User: The target is ribonuclease P protein component from Dermabacteraceae: MRAASRLRHNDDFRLTTRQGVSAARSHVVVHLAILSSPEVKRIQEEPRVGFVVSKKVGNSVVRSRTKRRLREIMRARLDRLPAYATVVVRTRAGINDIGHDTLVSEVDSALTSALGKLAKRNATHEGTRG

The starting nanobody, numbered sequentially rather than by an antibody scheme, is: EVQLVESGGGLVQPGGSLRLSCAASGRIDSTYNAGWYRQAPGKGRELVAGIYALVGSTGYADSVKGRFTISRDNAKNTLYLQMNSLRPEDTAVYYCAFARYPGGSLRRRNVAYWGQGTLVTVSS

Modelled complex:
Amino acid sequence: MRAASRLRHNDDFRLTTRQGVSAARSHVVVHLAILSSPEVKRIQEEPRVGFVVSKKVGNSVVRSRTKRRLREIMRARLDRLPAYATVVVRTRAGINDIGHDTLVSEVDSALTSALGKLAKRNATHEGTRG
Amino acid sequence: EVQLVESGGGLVQPGGSLRLSCAASGRIDSTYNAGWYRQAPGKGRELVAGIYALVGSTGYADSVKGRFTISRDNAKNTLYLQMNSLRPEDTAVYYCAFARYPGGSLRRRNVAYWGQGTLVTVSS
């Protein structure tokens, strides 16, 4: 995943988790937000993705492997993310015990759910009642 | 099935105005990001204006800022581009464009729904 597509600042991680929508599955949680819109100098901006791998997942080797698995899964999904989106993918217990296809399925399901929640939130705020 | 009906193009003098319309049907609703692309002769398509439902804002290419205004009528499911102070370099085929997914990007590869194109010619 390109460096420009990586979420880098602690504030962005915290704000995505606190202000975004989320969807949890057995082994992952996906947080999705559109943080405070910058003045739009560029007509488009790449979505950015960050990962939080709990120390409970294992030692540094295990955590790095887990992060790499999640990064590859999300790399293939960047084109599905909203413009200006930030995404945080967090691990849950037992993630080392599942196969790749199961992990992909959980990430896809959670991401689809989070996308739906975000769309509903914005339709309520910008709909016919506004 | 999604259908897009564009209108409003034509010949106009420099300094003039045109308003483009794009009526969308099918599963496209106000949760889909929408924009206007243009393609000048011999050039690639460029995004000139976007309306971003989840952000709640609009964006413009530098070449059209202050002259073009994108807007959307959710009740009519219609996208508009008001083009003022037109210049010869605005001559292009204009395409309405809708993202593949709700909230989705307006990058060219992420546009799933394109209008047929409407020609705008700015000439004396």
């Amino acid at each position: 995943m390109r460096a420009a597509s990586r979420l880098r600042h602690n504030d962005d991680f915290r704000l995505t988790t606190r202000q975004g929508v989320s969807a949890a599955r057995s082994h992952v949680v996906v947080h999705l937000a559109i943080l405070s819109s910058p003045e739009v100098k560029r007509i488009q901006e790449e979505p950015r993705v960050g990962f939080v791998v709990s120390k409970k997942v294992g030692n540094s080797v295990v955590r790095s492997r887990t992060k790499r698995r999640l990064r590859e899964i999300m790399r293939a999904r960047l084109d599905r993310l909203p413009a200006y989106a930030t995404v945080v993918v967090r691990t849950r217990a037992g993630i080392n015990d599942i196969g790749h296809d199961t992990l992909v399925s959980e990430v896809d399901s959670a991401l689809t759910s989070a996308l739906g929640k975000l769309a509903k939130r914005n339709a309520t705020h910008e709909g016919t009642r506004g | 099935e999604v259908q897009l009906v564009e209108s409003g193009g034509g010949l106009v003098q420099p300094g003039g105005s045109l308003r483009l319309s794009c009526a969308a049907s099918g599963r496209i609703d106000s949760t889909y990001n929408a924009g206007w692309y243009r393609q000048a002769p011999g050039k690639g398509r460029e995004l000139v204006a976007g309306i971003y439902a989840l952000v709640g804002s609009t964006g413009y290419a530098d070449s059209v800022k202050g002259r073009f205004t994108i807007s959307r009528d959710n009740a009519k499911n219609t996208l508009y581009l008001q083009m003022n102070s037109l210049r010869p370099e605005d001559t292009a085929v204009y395409y309405c464009a809708f993202a593949r997914y709700p909230g989705g990007s307006l990058r060219r590869r992420n546009v799933a729904y394109w209008g047929q194109g409407t020609l705008v010619t700015v000439s004396s």

All structures and binding effects here are computed estimates, untested by experiment.

Round 1 is Val55Ala+Gly103Ser+Ser105Asp, in the binder's CDR2 and CDR3. The starting design has no reliable placement on the target, so the old residues have no assignable contacts. What happens?

Expert: The variant is predicted to bind more weakly. It also lacks a reliable placement, so contacts cannot explain why. The starting design remains the template, the best so far.

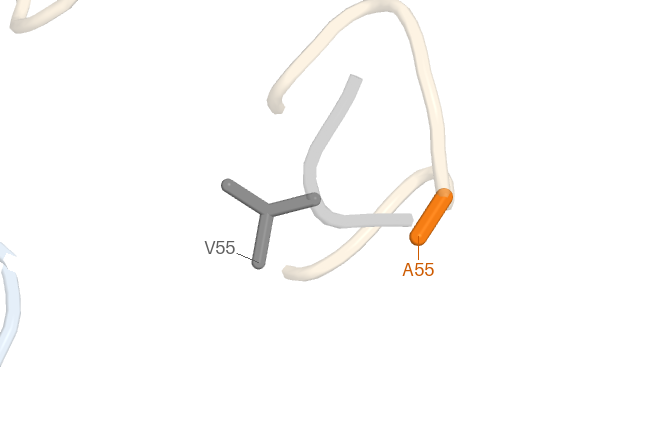
Val55Ala, with the old binder laid onto the new pose and no target residue near enough to draw; close-ups show old side chains in gray, new ones in orange and target residues in blue. Here and below, any dashes link polar atoms that lie close in one sampled model; the text counts only contacts that most of the models share.

User: Round 2 is Leu106Thr+Asn110Gln, at CDR3 positions whose partners are also unknown.

Expert: Predicted affinity decreases. Trading a hydrophobic side chain for a polar one and lengthening an amide yields no clear binding mode to interpret.

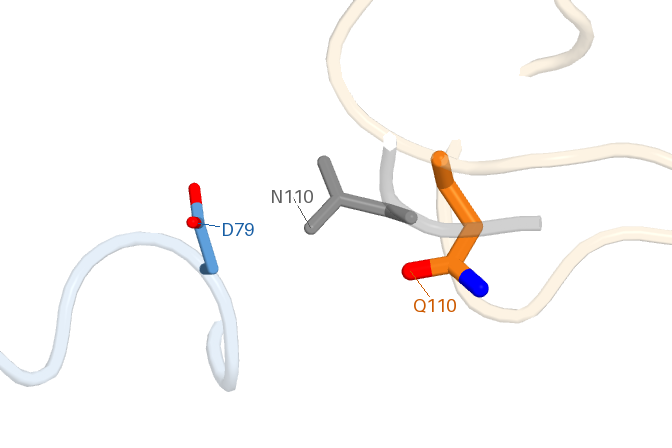
Asn110Gln with the target's Asp79.

User: What about round 3, Leu54Gly, at another CDR2 residue without defined contacts?

Expert: It scores below the template, still without a settled position. Glycine removes a hydrophobic side chain and loosens the backbone, either of which might matter.

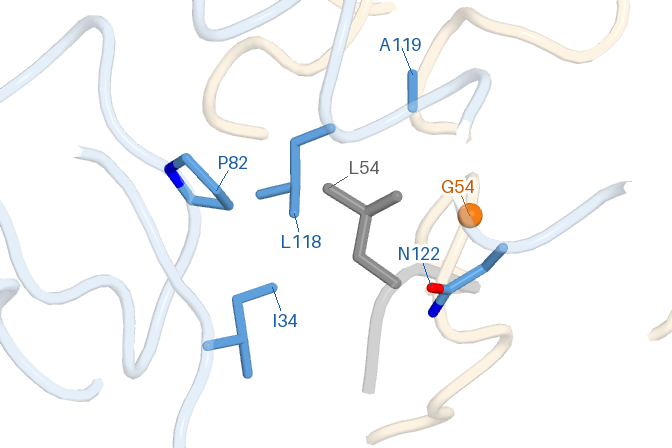
Leu54Gly with the target's Ile34, Pro82, Leu118, Ala119 and Asn122.

User: Round 4 is Tyr52Leu+Tyr101Phe+Arg109Lys, in CDR2 and CDR3, again with no established partners.

Expert: The modelled interaction gets weaker. Both tyrosine hydroxyls and a guanidinium group go at once, but with the docking uncertain, no single loss can be blamed.

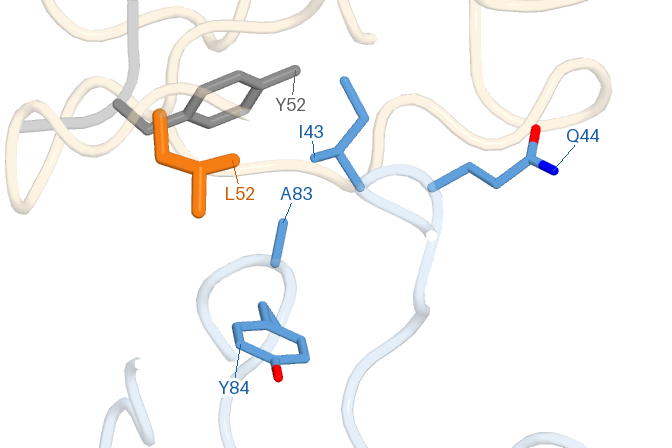
Tyr52Leu with the target's Ile43, Gln44, Ala83 and Tyr84.

User: Round 5 is Arg107Phe in CDR3, where the arginine has no assignable contacts.

Expert: This design is predicted to bind more tightly and becomes the template. It now docks convincingly: Phe107 lies against the target's Gln44, Glu45 and Glu46, and its backbone hydrogen-bonds to Gln44. Arginine might seem the natural partner for glutamates, but a flat ring probably fits better along their nonpolar carbons.

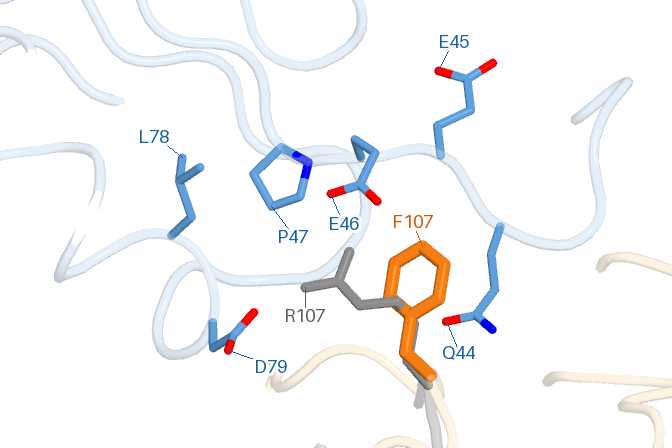
Arg107Phe with the target's Gln44 to Pro47, Leu78 and Asp79.

User: Round 6 is Gly50Met+Arg109Tyr. Gly50, in CDR2, grazes the target's Ile43, and Arg109 forms a salt bridge with its Asp79.

Expert: Predicted affinity drops sharply, and the defined binding mode disappears. Tyrosine cannot replace the charge pairing, and methionine may crowd Ile43, though the two effects cannot be separated.

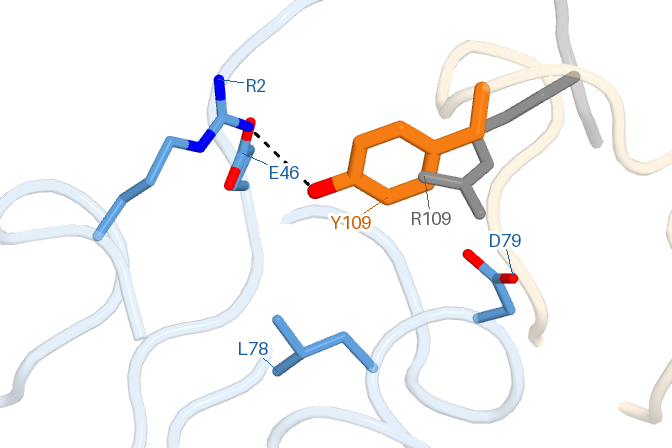
Arg109Tyr with the target's Arg2, Glu46, Leu78 and Asp79.

User: Round 7 is Gly103Glu. This CDR3 glycine shares a backbone-to-backbone hydrogen bond with the target's Ala83.

Expert: The modelled interaction gets much weaker, with no dependable placement left. Such close backbone pairing probably leaves little room for a side chain, and the added negative charge may be unwelcome near the target's Asp79.

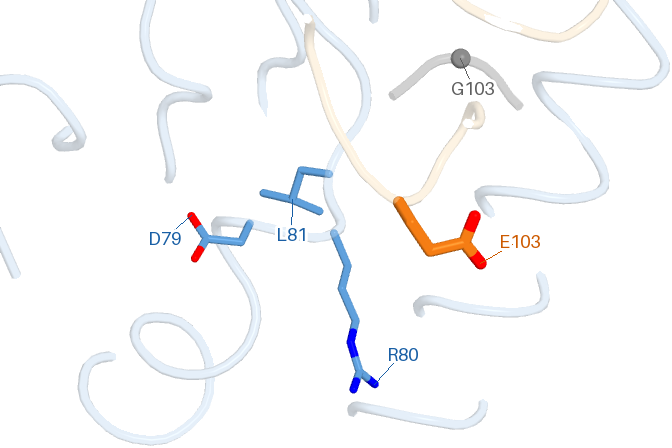
Gly103Glu, laid onto the template's pose, with the target's Asp79, Arg80 and Leu81.

User: Round 8 is Ala53Ser+Arg108Glu, in CDR2 and CDR3. Neither old residue consistently touches the target.

Expert: The pair scores above the template and is carried forward. Ser53 just reaches the target's Glu126, Glu108 has no steady partner, and the binder's Tyr52 gains packing against the target's Pro38. These small changes do not clearly explain the gain; loop shape or overall charge may contribute.

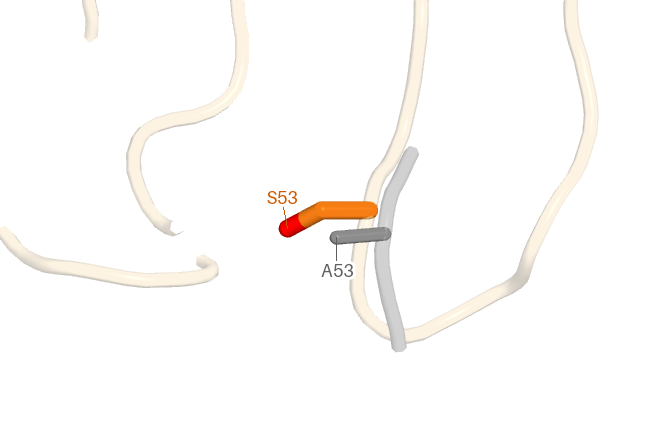
Ala53Ser, with no target residue near enough to draw.

User: Round 9 is Phe107Asn+Asn110Ile. Phe107 covers the target's Gln44 to Glu46 and bonds to Gln44 through its backbone, while Asn110 rests against Asp79.

Expert: The variant is predicted to bind far more weakly and no longer docks reliably. Asparagine lacks the ring's broad surface, and isoleucine puts a nonpolar group beside a carboxylate. Either could be responsible.

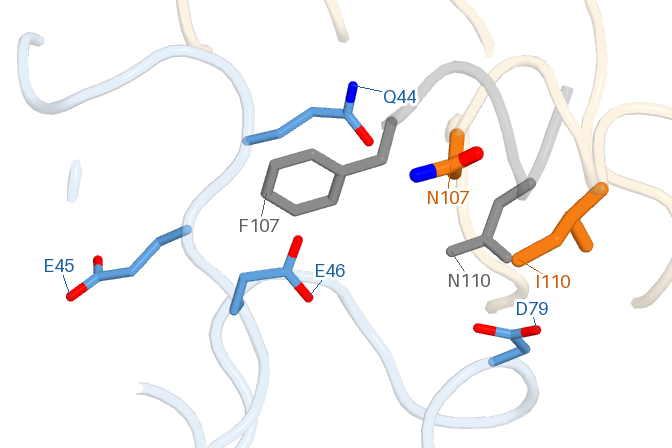
Phe107Asn+Asn110Ile with the target's Gln44, Glu45, Glu46 and Asp79.

User: Round 10 is Gly59Val+Gly104Asn+Phe107Leu. Gly59, in CDR2, brushes the target's Pro38 and Ile43; Gly104, in CDR3, skims Leu81 to Ala83; and Phe107 lies along Gln44 to Glu46.

Expert: It scores far below the template, and its placement becomes uncertain. The glycines may permit a close approach that side chains obstruct, or leucine may be a poor stand-in for the ring.

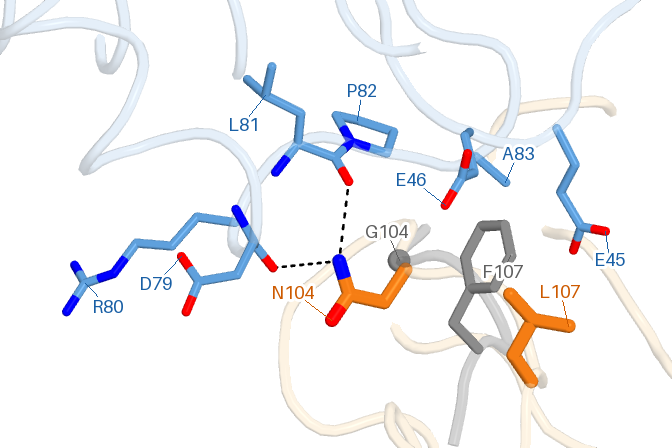
Gly104Asn+Phe107Leu with the target's Glu45, Glu46 and Asp79 to Ala83.

User: Round 11 is Val55Leu+Gly59Tyr+Leu106Val. Val55 nestles against the target's Ile34, Ser37 and Tyr84, Gly59 lightly touches Pro38 and Ile43, and Leu106 just meets Gln44.

Expert: Predicted affinity decreases greatly, leaving no trustworthy contacts. Added bulk in CDR2 may be the cause, since both variants that enlarge Gly59 fare badly, but neither changes it alone.

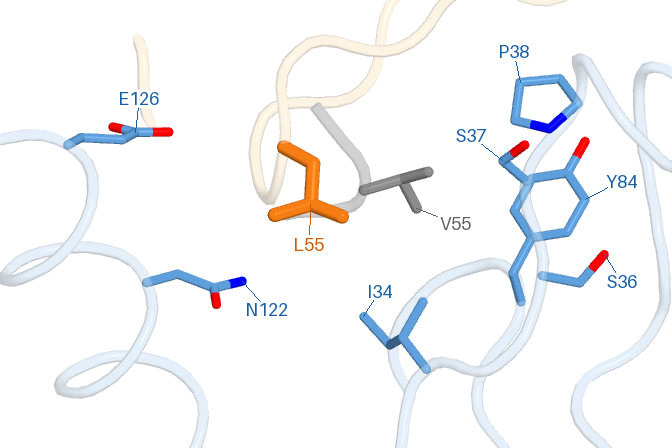
Val55Leu, laid onto the template's pose, with target residues including Ile34, Ser37 and Tyr84.

User: Round 12 is Tyr52Asn+Ser57Met, both in CDR2. Tyr52 packs against the target's Pro38, Ala83 and Tyr84 and hydrogen-bonds to the Ile43 backbone. Ser57 grazes Ser37 to Glu39.

Expert: The modelled interaction becomes much weaker. Asn52 keeps only faint contact with Ala83 and Tyr84, and Met57 only with Ser36. Asparagine seems too short to bridge two target loops as tyrosine does, although methionine may share the blame.

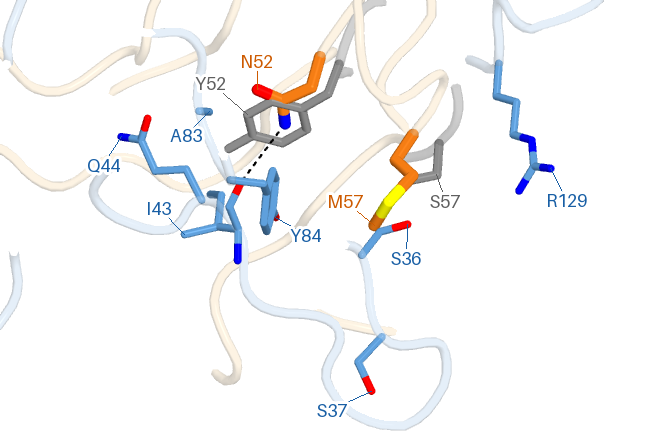
Tyr52Asn+Ser57Met with target residues including Ser36, Ser37, Ile43, Ala83 and Tyr84.

User: Round 13 is Arg109Pro. In this template, the arginine forms salt bridges with the target's Glu46 and Asp79, while sitting near the like charge of its Arg2.

Expert: The design is predicted to bind much more weakly and loses its defined position. Any relief from Arg2 is probably outweighed by losing both salt bridges, and proline may also distort CDR3.

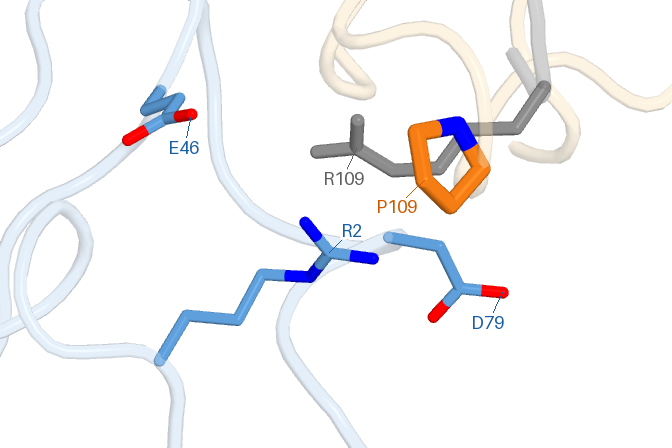
Arg109Pro with the target's Arg2, Glu46 and Asp79.

User: Round 14 is Asn33Ser+Leu54Tyr+Val55Pro. Asn33, in CDR1, brushes the target's Ala83. Leu54 sits against Pro82 and Asn122, with a backbone hydrogen bond to the latter, and Val55 contacts Ile34, Ser37 and Tyr84.

Expert: Predicted affinity increases, making this the template. Tyr54 still packs on Pro82 and Asn122, without the hydrogen bond, and also reaches Leu118 and Ala119 on the target's helix. Pro55 only skims Ile34, Ser36 and Asn122, Ser33 has no steady contact, and the binder's Tyr52 loses its packing on Pro38. Wider coverage by the ring, perhaps with a stiffer loop from proline, may outweigh these losses, but no substitution is isolated.

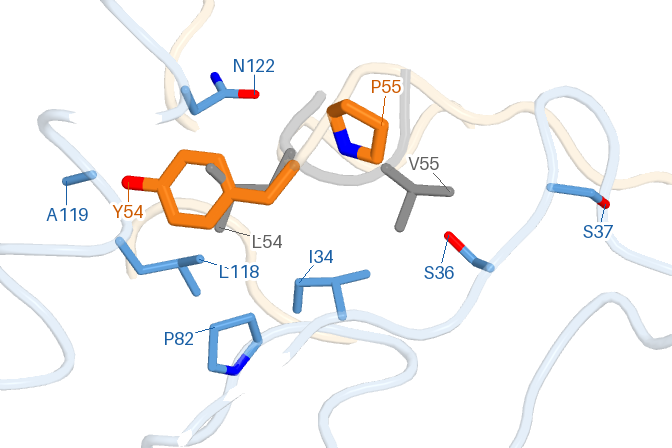
Leu54Tyr+Val55Pro with target residues including Ile34, Pro82, Leu118, Ala119 and Asn122.

User: Round 15 is Ser105Asp+Phe107Leu. Ser105 lies against the target's Ala83, and Phe107 against Gln44 to Glu46.

Expert: It scores far below the template, with no clear docking. Aspartate may be costly to bury against alanine, and leucine again removes the ring. Every replacement of Phe107 fares badly, though always alongside other substitutions.

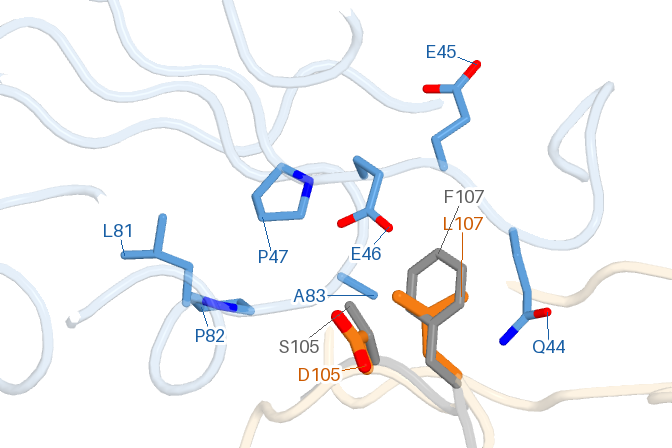
Ser105Asp+Phe107Leu, laid onto the template's pose, with the target's Gln44 to Pro47 and Leu81 to Ala83.

User: Which design is best overall?

Expert: The round 14 design, which has a confidently modelled interface and is predicted to bind far more tightly than the start. It carries Asn33Ser+Ala53Ser+Leu54Tyr+Val55Pro+Arg107Phe+Arg108Glu: EVQLVESGGGLVQPGGSLRLSCAASGRIDSTYSAGWYRQAPGKGRELVAGIYSYPGSTGYADSVKGRFTISRDNAKNTLYLQMNSLRPEDTAVYYCAFARYPGGSLFERNVAYWGQGTLVTVSS

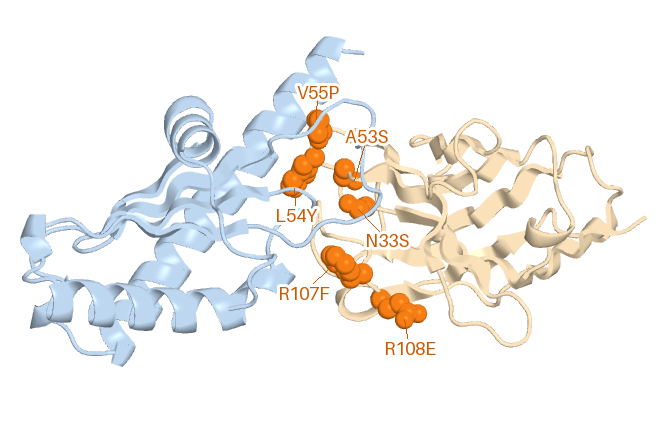
The final complex, with the target pale blue, the binder pale orange and side chains that differ from the start as orange spheres.

User: What does this target want from a binder?

Expert: The predictions favor aromatic side chains spread over its loops and neighboring helices. The best-supported is the binder's Phe107, along the target's Gln44 to Glu46. Tyr52 links the Ile43 backbone with Ala83 and Tyr84, Tyr54 covers Pro82 and the helix at Leu118, and Tyr101 rests on Asp79 and Arg80.

They also favor positive Arg109 between the target's Glu46 and Asp79, polar Asn110 beside Asp79, and glycine at 103 for backbone pairing with Ala83. The binder's Ser57 and Thr58 hydrogen-bond along the target's Ser36 to Val40 loop, Leu106 bonds through its backbone to Gln44, and framework Leu47 and Tyr60 add packing.

The predictions argue against replacing Gly103 or Arg109. With less certainty, since these changes come in combinations, they also disfavor shrinking the rings at 52 and 107, putting aspartate at 105, and adding bulk at glycines 50, 59 and 104.